Interviewer: What surface does the binder cover on this target, an acylphosphatase from an Erysipelotrichaceae bacterium? The binder is an antibody Fv, numbered sequentially along each chain.

Target sequence: MENNIRYLMIAQGRVQRVGFRNYCRLYALKNNITGSVKNLDNDMVQIEAQGTKENLDKFIKAIKLGNMFIRVDDLSFKKIPLKENEKNFITIY

Starting design: VH: QVQLVQSGAEVKKPGSSVKVSCKASGGSFSYDRISWVRQAPGQGLEWMGSIIPLFDIANYAQKFQGRVTITADESTSTAYMELSSLRSEDTAVYYCARDRVKRGYHWGQGTLVTVSS VL: DIQMTQSPSSVSASVGDRVTITCRASQGISSWLNWYQQKPGKAPKLLIYAASRLASGVPSRFSGSGSGTDFTLTISSLQPEDFATYYCQQTYNSRTFGQGTKVEIK

In silico complex, binder last:
């Protein structure tokens, strides 16, 4: 019955102070992903992303690709429980 | 500086389980990725899985899914790898390592697990 | 899981030779590929990360290239200390090592 999956993801690499959180928000919007992104104290970035399998695959591909400034050296994730009534992809400080 | 010290060698019978420990010192254990890699005698490296302790994010190689469990105890800075339903082909040296892309692995000393009747 | 296939499985070479080792992934992995060197009785040592970036302290005779599915490690002029087994490893989705390539004295 369920079409959606939710991932908790941890990104490492050149992912802080390079526009990565905004990059995540842009590609989340583009791929109908709801969730959040948060810088951690240890140069990691935490991402929660919810959407269809197909859209999450596109989102993950975009994150792994990066750009001239963003370089994701590692991305690990696991499936977590869905969050009801989530409408946006937000930055958490 | 950061050292990984593994538990000692074990001899096990087929069908049993083994749990190898990997204690970290001198570092930020909870934020590290700790990987487990084994190497059978005369064979190549085989990645089994990893964990990021703070987030309890464990990933496993498909070959070991269902037989391996990787855990961590932040209070003792210790990671564990448990492999069940042991067979003779599981005889290998089991390494834990801090899995840092740019700085190479910081390996534990290895734990020989021998599976024989 | 992403399968990593190295070739050749071994190569016999002399000091000064150019050695080329290839690694192929069963699906696209962008540039998320590392190369390791392992000598008998020792833990593996990182040589190349992100397909082409030289790890700290690694001599410039080592180079990596490729993206997508096909990757190459090149040793431009083999030295005595380079006789070892070499492994590729993908880091795109979890981790997978190739089966290894042994570089031996001819």
């Amino acid at each position: 019955m369920e079409n959606n999956i939710r991932y908790l993801m941890i990104a490492q690499g050149r992912v802080q102070r390079v526009g990565f959180r905004n990059y995540c928000r842009l590609y989340a919007l583009k791929n109908n992903i709801t969730g959040s992104v948060k810088n951690l104290d240890n140069d990691m970035v935490q991402i929660e992303a919810q959407g269809t399998k197909e859209n999450l695959d596109k989102f993950i591909k975009a994150i792994k690709l990066g750009n001239m400034f963003i370089r994701v050296d590692d991305l690990s994730f696991k499936k977590i429980p869905l969050k009801e009534n989530e409408k946006n992809f937000i930055t958490i400080y | 500086q950061v050292q990984l010290v593994q538990s000692g060698a074990e001899v096990k019978k087929p069908g049993s389980s083994v749990k190898v420990s990997c204690k970290a010192s001198g570092g930020s254990f909870s934020y590290d990725r700790i990987s487990w890699v084994r190497q059978a005698p005369g064979q190549g490296l085989e990645w089994m899985g990893s964990i990021i302790p703070l987030f309890d994010i464990a990933n496993y190689a498909q070959k070991f899914q269902g037989r391996v469990t990787i855990t961590a105890d932040e209070s003792t800075s210790t990671a564990y790898m448990e492999l069940s339903s042991l067979r003779s082909e599981d005889t290998a040296v089991y390494y834990c390592a801090r899995d840092r892309v740019k700085r190479g692995y910081h390996w534990g000393q290895g734990t020989l697990v021998t599976v024989s009747s | 899981d992403i399968q990593m296939t190295q070739s050749p499985s071994s190569v016999s070479a002399s000091v000064g030779d150019r050695v080329t080792i290839t690694c192929r992934a069963s699906q696209g992995i962008s540039s998320w590929l590392n190369w390791y060197q392992q000598k008998p009785g020792k833990a593996p040592k990182l040589l190349i990360y992100a397909a082409s970036r030289l790890a700290s302290g690694v001599p410039s005779r080592f180079s990596g290239s490729g993206s997508g599915t096909d990757f190459t490690l090149t040793i431009s002029s083999l030295q005595p200390e380079d006789f070892a087994t070499y492994y590729c490893q993908q880091t795109y989705n979890s981790r997978t090592f190739g089966q290894g390539t042994k570089v031996e004295i001819k």

Designer: Mostly β-strands, plus a loop and part of a helix, with a mix of charged, polar and hydrophobic side chains. Structures and changes in binding are all computed by a model that scores predicted interfaces; nothing is measured.

Interviewer: The opening round tries light-chain Arg95→Thr in CDR-L3. How does it fare?

Designer: It scores below the starting design, which remains the running best. Neither version settles reliably on the target, so there are no contacts to explain the drop.

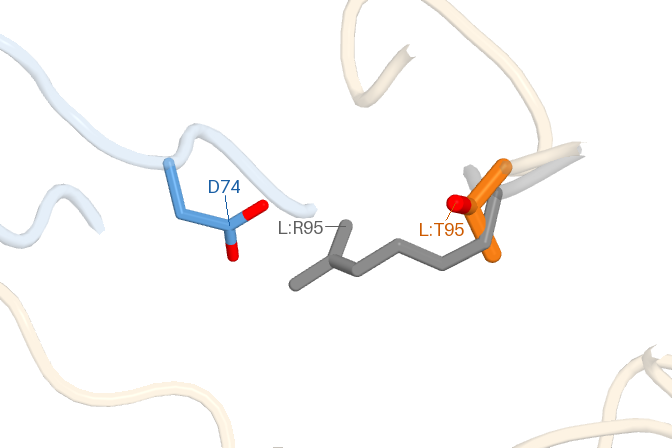
Light-chain Arg95→Thr near target Asp74, with the old side chain gray, the new one orange and target residues blue. Throughout, dashed lines are the polar contacts of just the one model drawn; the text counts only contacts that most of the models share.

Interviewer: What about heavy-chain Arg33→Phe in CDR-H1 and Ile52→Pro in CDR-H2, with light-chain Asn93→Gln and Arg95→Pro?

Designer: That set is inferior by the score. The placement is still uncertain, and no single substitution can be blamed.

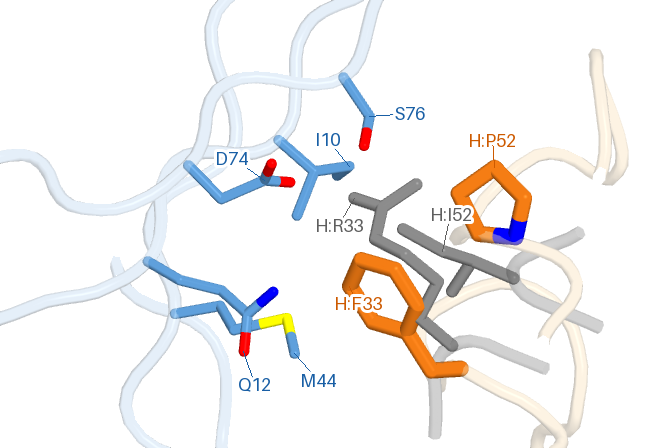
Heavy-chain Arg33→Phe and Ile52→Pro, with target Ile10, Gln12, Met44, Asp74 and Ser76.

Interviewer: And heavy-chain Arg33→Lys alone?

Designer: It scores far above the start and becomes the running best. The model now places the antibody confidently, with Lys33 forming a salt bridge to the target's Asp74 and a hydrogen bond to its Ser76. Arginine is positive too, so lysine's smaller tip presumably fits this spot better.

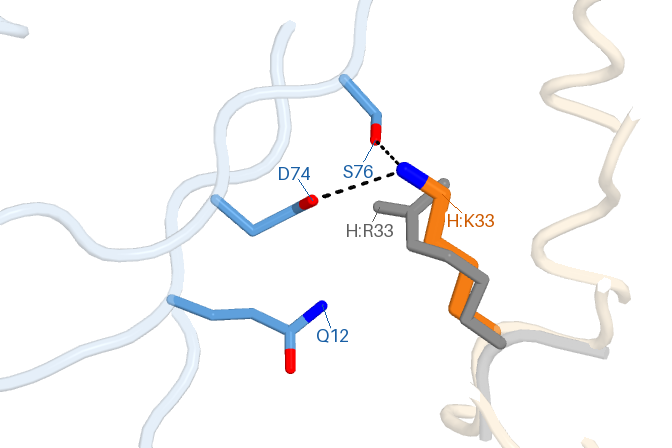
Heavy-chain Arg33→Lys, with target Gln12, Asp74 and Ser76.

Interviewer: Next comes heavy-chain Tyr31→Arg in CDR-H1, with light-chain Tyr92→Phe in CDR-L3.

Designer: The pair is expected to hurt and is dropped. Arg31 keeps tyrosine's contact with target Asn42 and adds Met44. Phe92, like tyrosine, rests against target Lys64 and hydrogen-bonds to it through the backbone. Heavy-chain Lys102 even escapes the like charge of target Arg71, so the contacts leave this loss unexplained.

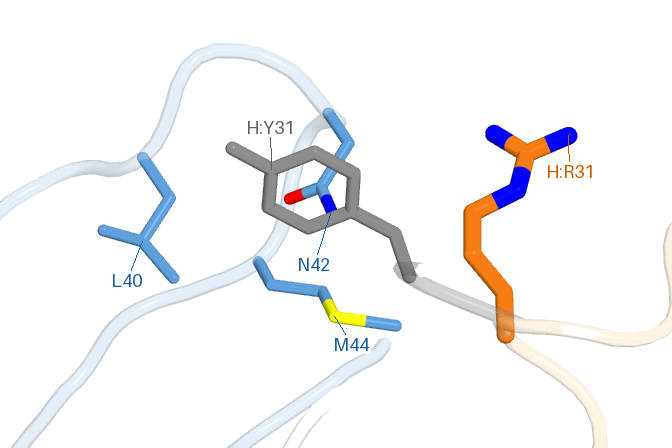
Heavy-chain Tyr31→Arg, with target Leu40, Asn42 and Met44.

Interviewer: How about heavy-chain Val101→Pro in CDR-H3, with light-chain Thr91→Lys in CDR-L3?

Designer: They are far superior by the score, and both carry forward. Valine lay against target Asp73, and proline also reaches Gln12. Threonine had no lasting contact, whereas Lys91 grazes the target's Asp73 and Asp74, where a positive charge is plausibly welcome. Light-chain Asn93 also gains a hydrogen bond to target Lys64. This round cannot divide the credit.

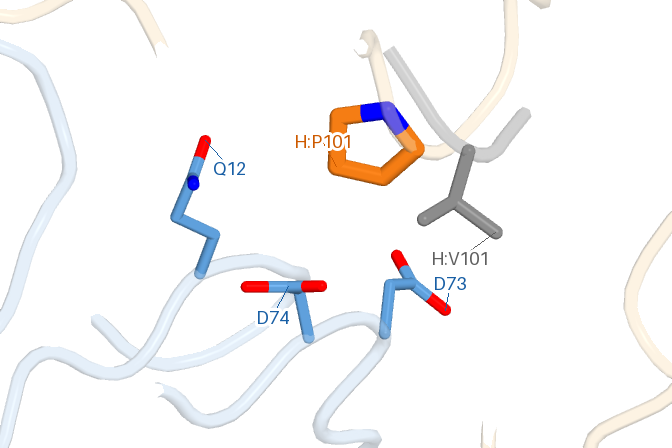
Heavy-chain Val101→Pro, with target Gln12, Asp73 and Asp74.

Interviewer: What happens with heavy-chain Phe55→His and Ile57→Tyr, both in CDR-H2?

Designer: They score below the running best. Phe55 covered the target's Leu8, Ile10 and Leu40; histidine keeps only Leu40 of these and hydrogen-bonds to the backbone of Asp41. Tyr57 retains most of isoleucine's packing and adds hydrogen bonds to the target backbone. The backbone bonds from heavy-chain positions 55 and 56 to target Lys78 disappear, though position 58 gains one. New polar contacts may be poor compensation for disturbing a hydrophobic patch.

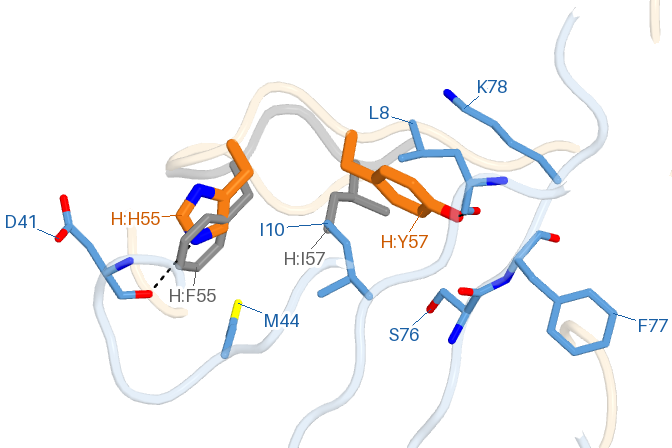
Heavy-chain Ile57→Tyr and Phe55→His, with the old binder laid onto the new pose, beside target Leu8, Ile10, Asp41, Ser76, Phe77 and Lys78.

Interviewer: And next door, heavy-chain Ala58→Ile?

Designer: It is expected to help and joins the running best. Neither residue touches the target consistently, and heavy-chain Ile57 actually loses contact with target Leu8. An effect on the loop's shape is possible, but the contacts don't account for the gain.

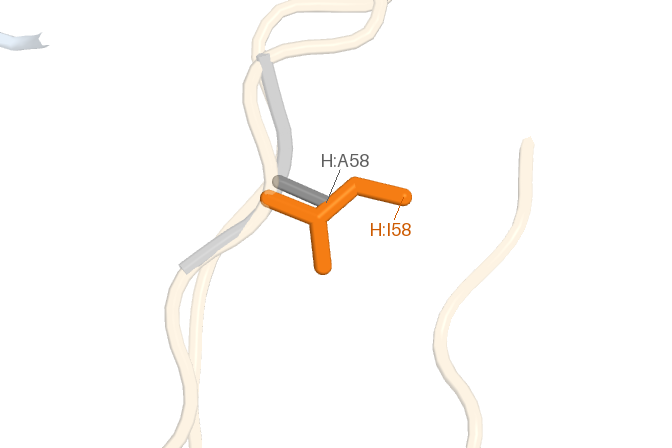
Heavy-chain Ala58→Ile, with no target residue close enough to be drawn.

Interviewer: Suppose we pair heavy-chain Tyr31→Asn with light-chain Tyr92→Gly.

Designer: The result is far inferior by the score. Tyr31 was touching target Asn42 and Met44, and asparagine keeps only Asn42. Gly92 gives up both the packing and the backbone hydrogen bond at target Lys64. Glycine removes the side chain and can loosen a loop, which may outweigh new contacts from light-chain Trp32 and Asn93 to target Leu75 and Phe77.

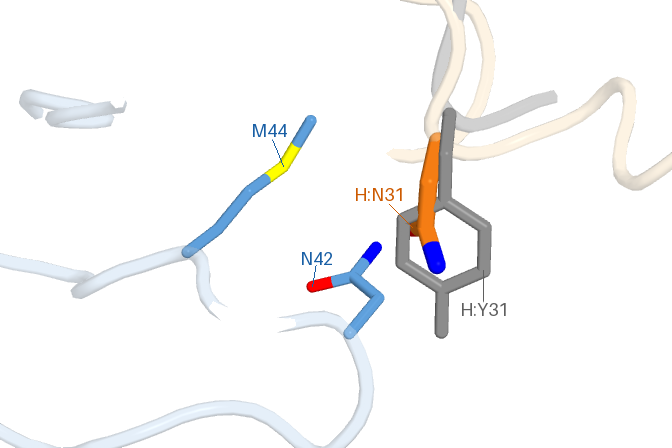
Heavy-chain Tyr31→Asn, with target Asn42 and Met44.

Interviewer: What does heavy-chain Ile52→Gln do?

Designer: It scores far below the running best. Isoleucine only brushes target Ser76, yet with glutamine the model can no longer place the antibody with confidence. Perhaps the branched hydrophobic side chain supports CDR-H2 in a way a flexible, polar one cannot.

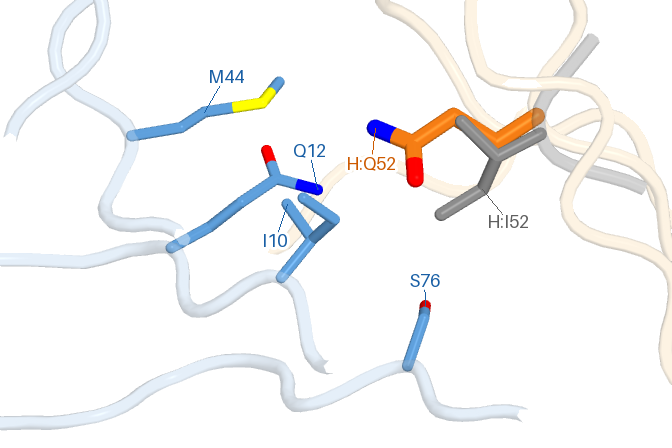
Heavy-chain Ile52→Gln, with target Ile10, Gln12, Met44 and Ser76.

Interviewer: What if heavy-chain Pro101→Val restores the original residue?

Designer: The score is essentially unchanged, and proline stays. Both residues now sit against target Gln12 and Asp73. That suggests light-chain Lys91 supplied most of the earlier joint gain.

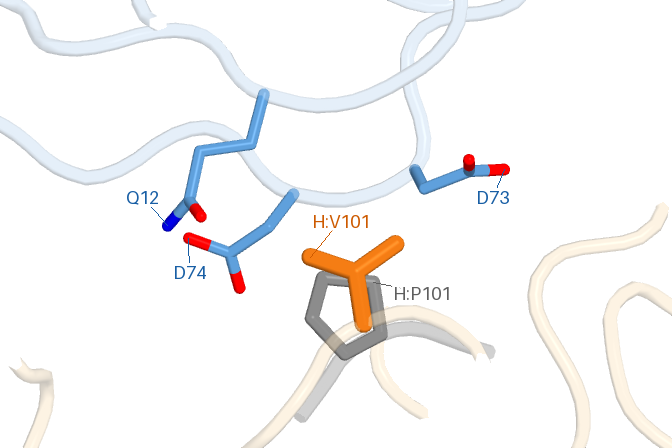
Heavy-chain Pro101→Val, with target Gln12, Asp73 and Asp74.

Interviewer: And heavy-chain Tyr31→Gln by itself?

Designer: It scores about level, so tyrosine remains. Glutamine trades packing against target Asn42 and Met44 for a hydrogen bond to Asn42. This tolerance hints that the light-chain Tyr92 substitutions drove the earlier paired losses, although neither was tried alone.

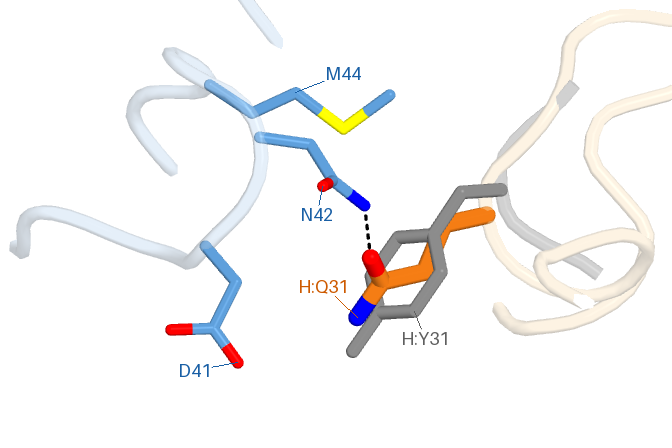
Heavy-chain Tyr31→Gln, with target Asp41, Asn42 and Met44.

Interviewer: Now take heavy-chain Lys102→Gly in CDR-H3, with light-chain Ser30→Leu, Ala55→Asp and Ser94→Asp, one in each light-chain CDR.

Designer: Together they are superior by the score, and all enter the running best. Gly102 removes a positive charge near target Arg71 and lightly touches Asp73. Leu30 lies against the target helix at Lys64 and Leu65, where serine made no regular contact. Positions 55 and 94 have no stable contact before or after. Less repulsion and more hydrophobic packing are both plausible causes, but neither is isolated.

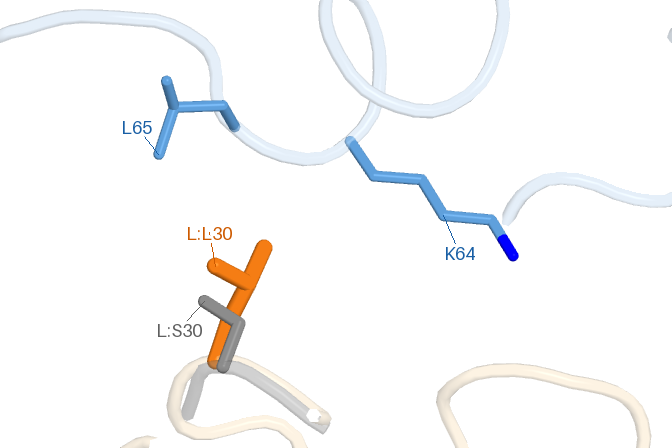
Light-chain Ser30→Leu, with target Lys64 and Leu65.

Interviewer: How do heavy-chain Phe55→Val and light-chain Leu30→Val fare?

Designer: They are expected to hurt. Val55 keeps target Ile10 and the backbone bond to Lys78, and picks up Leu8, but loses Leu40 and Met44. Val30 no longer reaches the helix, and heavy-chain Pro101 slips off target Asp73. Valine is hydrophobic but may be too short at either site or both.

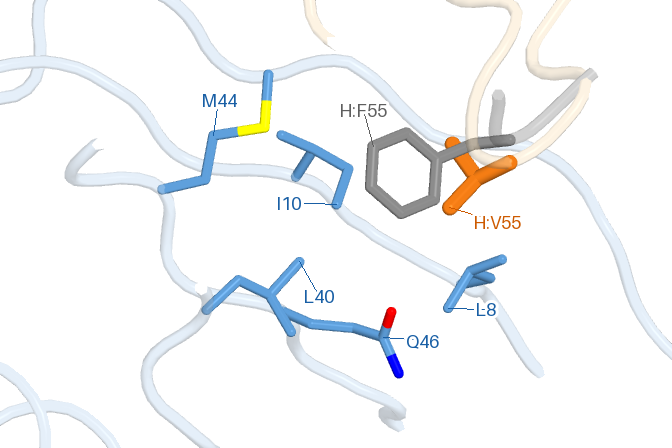
Heavy-chain Phe55→Val, with target Leu8, Ile10, Leu40, Met44 and Gln46.

Interviewer: What about heavy-chain Gly102→Leu with light-chain Arg95→His?

Designer: That combination scores below the running best. Leu102 makes fuller contact with target Asp73 than glycine did, including a hydrogen bond between their backbones. But Arg95 had a salt bridge to target Asp74, and histidine, shorter and mostly uncharged, makes no dependable contact. The lost bridge is the likelier cause.

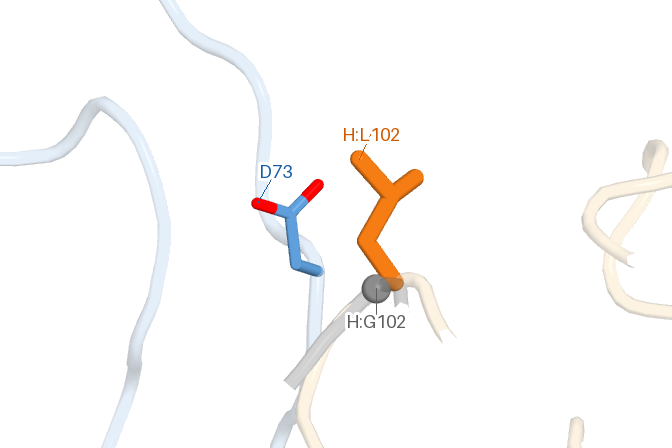
Heavy-chain Gly102→Leu, with target Asp73.

Interviewer: And heavy-chain Ile52→Pro, Ile57→Val and Gly102→Phe, with light-chain Tyr92→Phe?

Designer: They are far inferior by the score. Ile57 spanned the target's Ile10, Ser76, Phe77 and Lys78, while valine keeps only Lys78. Pro52 still skims target Ser76, Phe102 leans on Asp73, and Phe92 holds its Lys64 contacts. Heavy-chain Phe55 loses its backbone bond to target Lys78, and light-chain Asn93 its bond to Lys64, though heavy-chain Asn59 gains one to Phe77. A weakened CDR-H2 grip is a reasonable inference, without singling out one substitution.

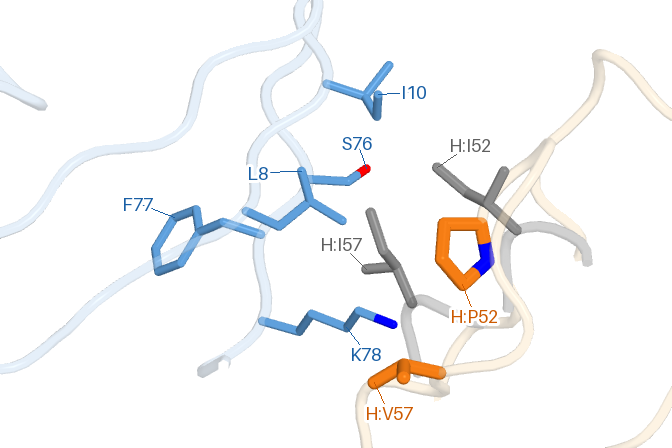
Heavy-chain Ile57→Val and Ile52→Pro, with target Leu8, Ile10, Ser76, Phe77 and Lys78.

Interviewer: Which design comes out best overall?

Designer: The one from round twelve, which scores far above the start and has a confidently predicted interface. It carries heavy-chain Arg33→Lys, Ala58→Ile, Val101→Pro and Lys102→Gly, with light-chain Ser30→Leu, Ala55→Asp, Thr91→Lys and Ser94→Asp.

Its sequence: VH: QVQLVQSGAEVKKPGSSVKVSCKASGGSFSYDKISWVRQAPGQGLEWMGSIIPLFDIINYAQKFQGRVTITADESTSTAYMELSSLRSEDTAVYYCARDRPGRGYHWGQGTLVTVSS VL: DIQMTQSPSSVSASVGDRVTITCRASQGILSWLNWYQQKPGKAPKLLIYAASRLDSGVPSRFSGSGSGTDFTLTISSLQPEDFATYYCQQKYNDRTFGQGTKVEIK

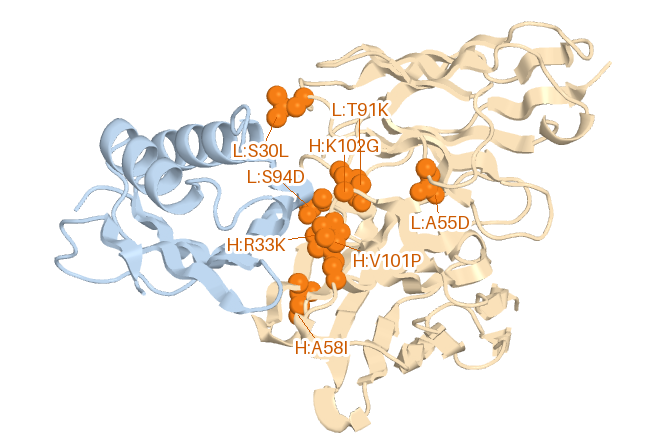
The whole final complex, with the target pale blue, the binder pale orange and side chains that differ from the start as orange spheres.

Interviewer: So what does this target want from a binder?

Designer: The predictions favor positive charge around the target's Asp73 and Asp74: heavy-chain Lys33 specifically, light-chain Arg95 and probably light-chain Lys91. They favor sizeable hydrophobic side chains at heavy-chain Phe55 and Ile57, covering target Ile10, Leu40, Met44 and Phe77, with backbone bonds to Lys78 and isoleucines at heavy-chain 52 and 58. Around target Lys64, they favor light-chain Leu30, Trp32, Tyr92 and Asn93 for packing and hydrogen bonding, though none was varied alone. Heavy-chain 31 tolerates glutamine, and 101 valine.

They argue against shrinking the hydrophobic contacts, putting polar residues at heavy-chain 52 or 55, or giving up a salt bridge to target Asp74. More tentatively, they discourage positive charge beside target Arg71, where light-chain Arg53 still sits.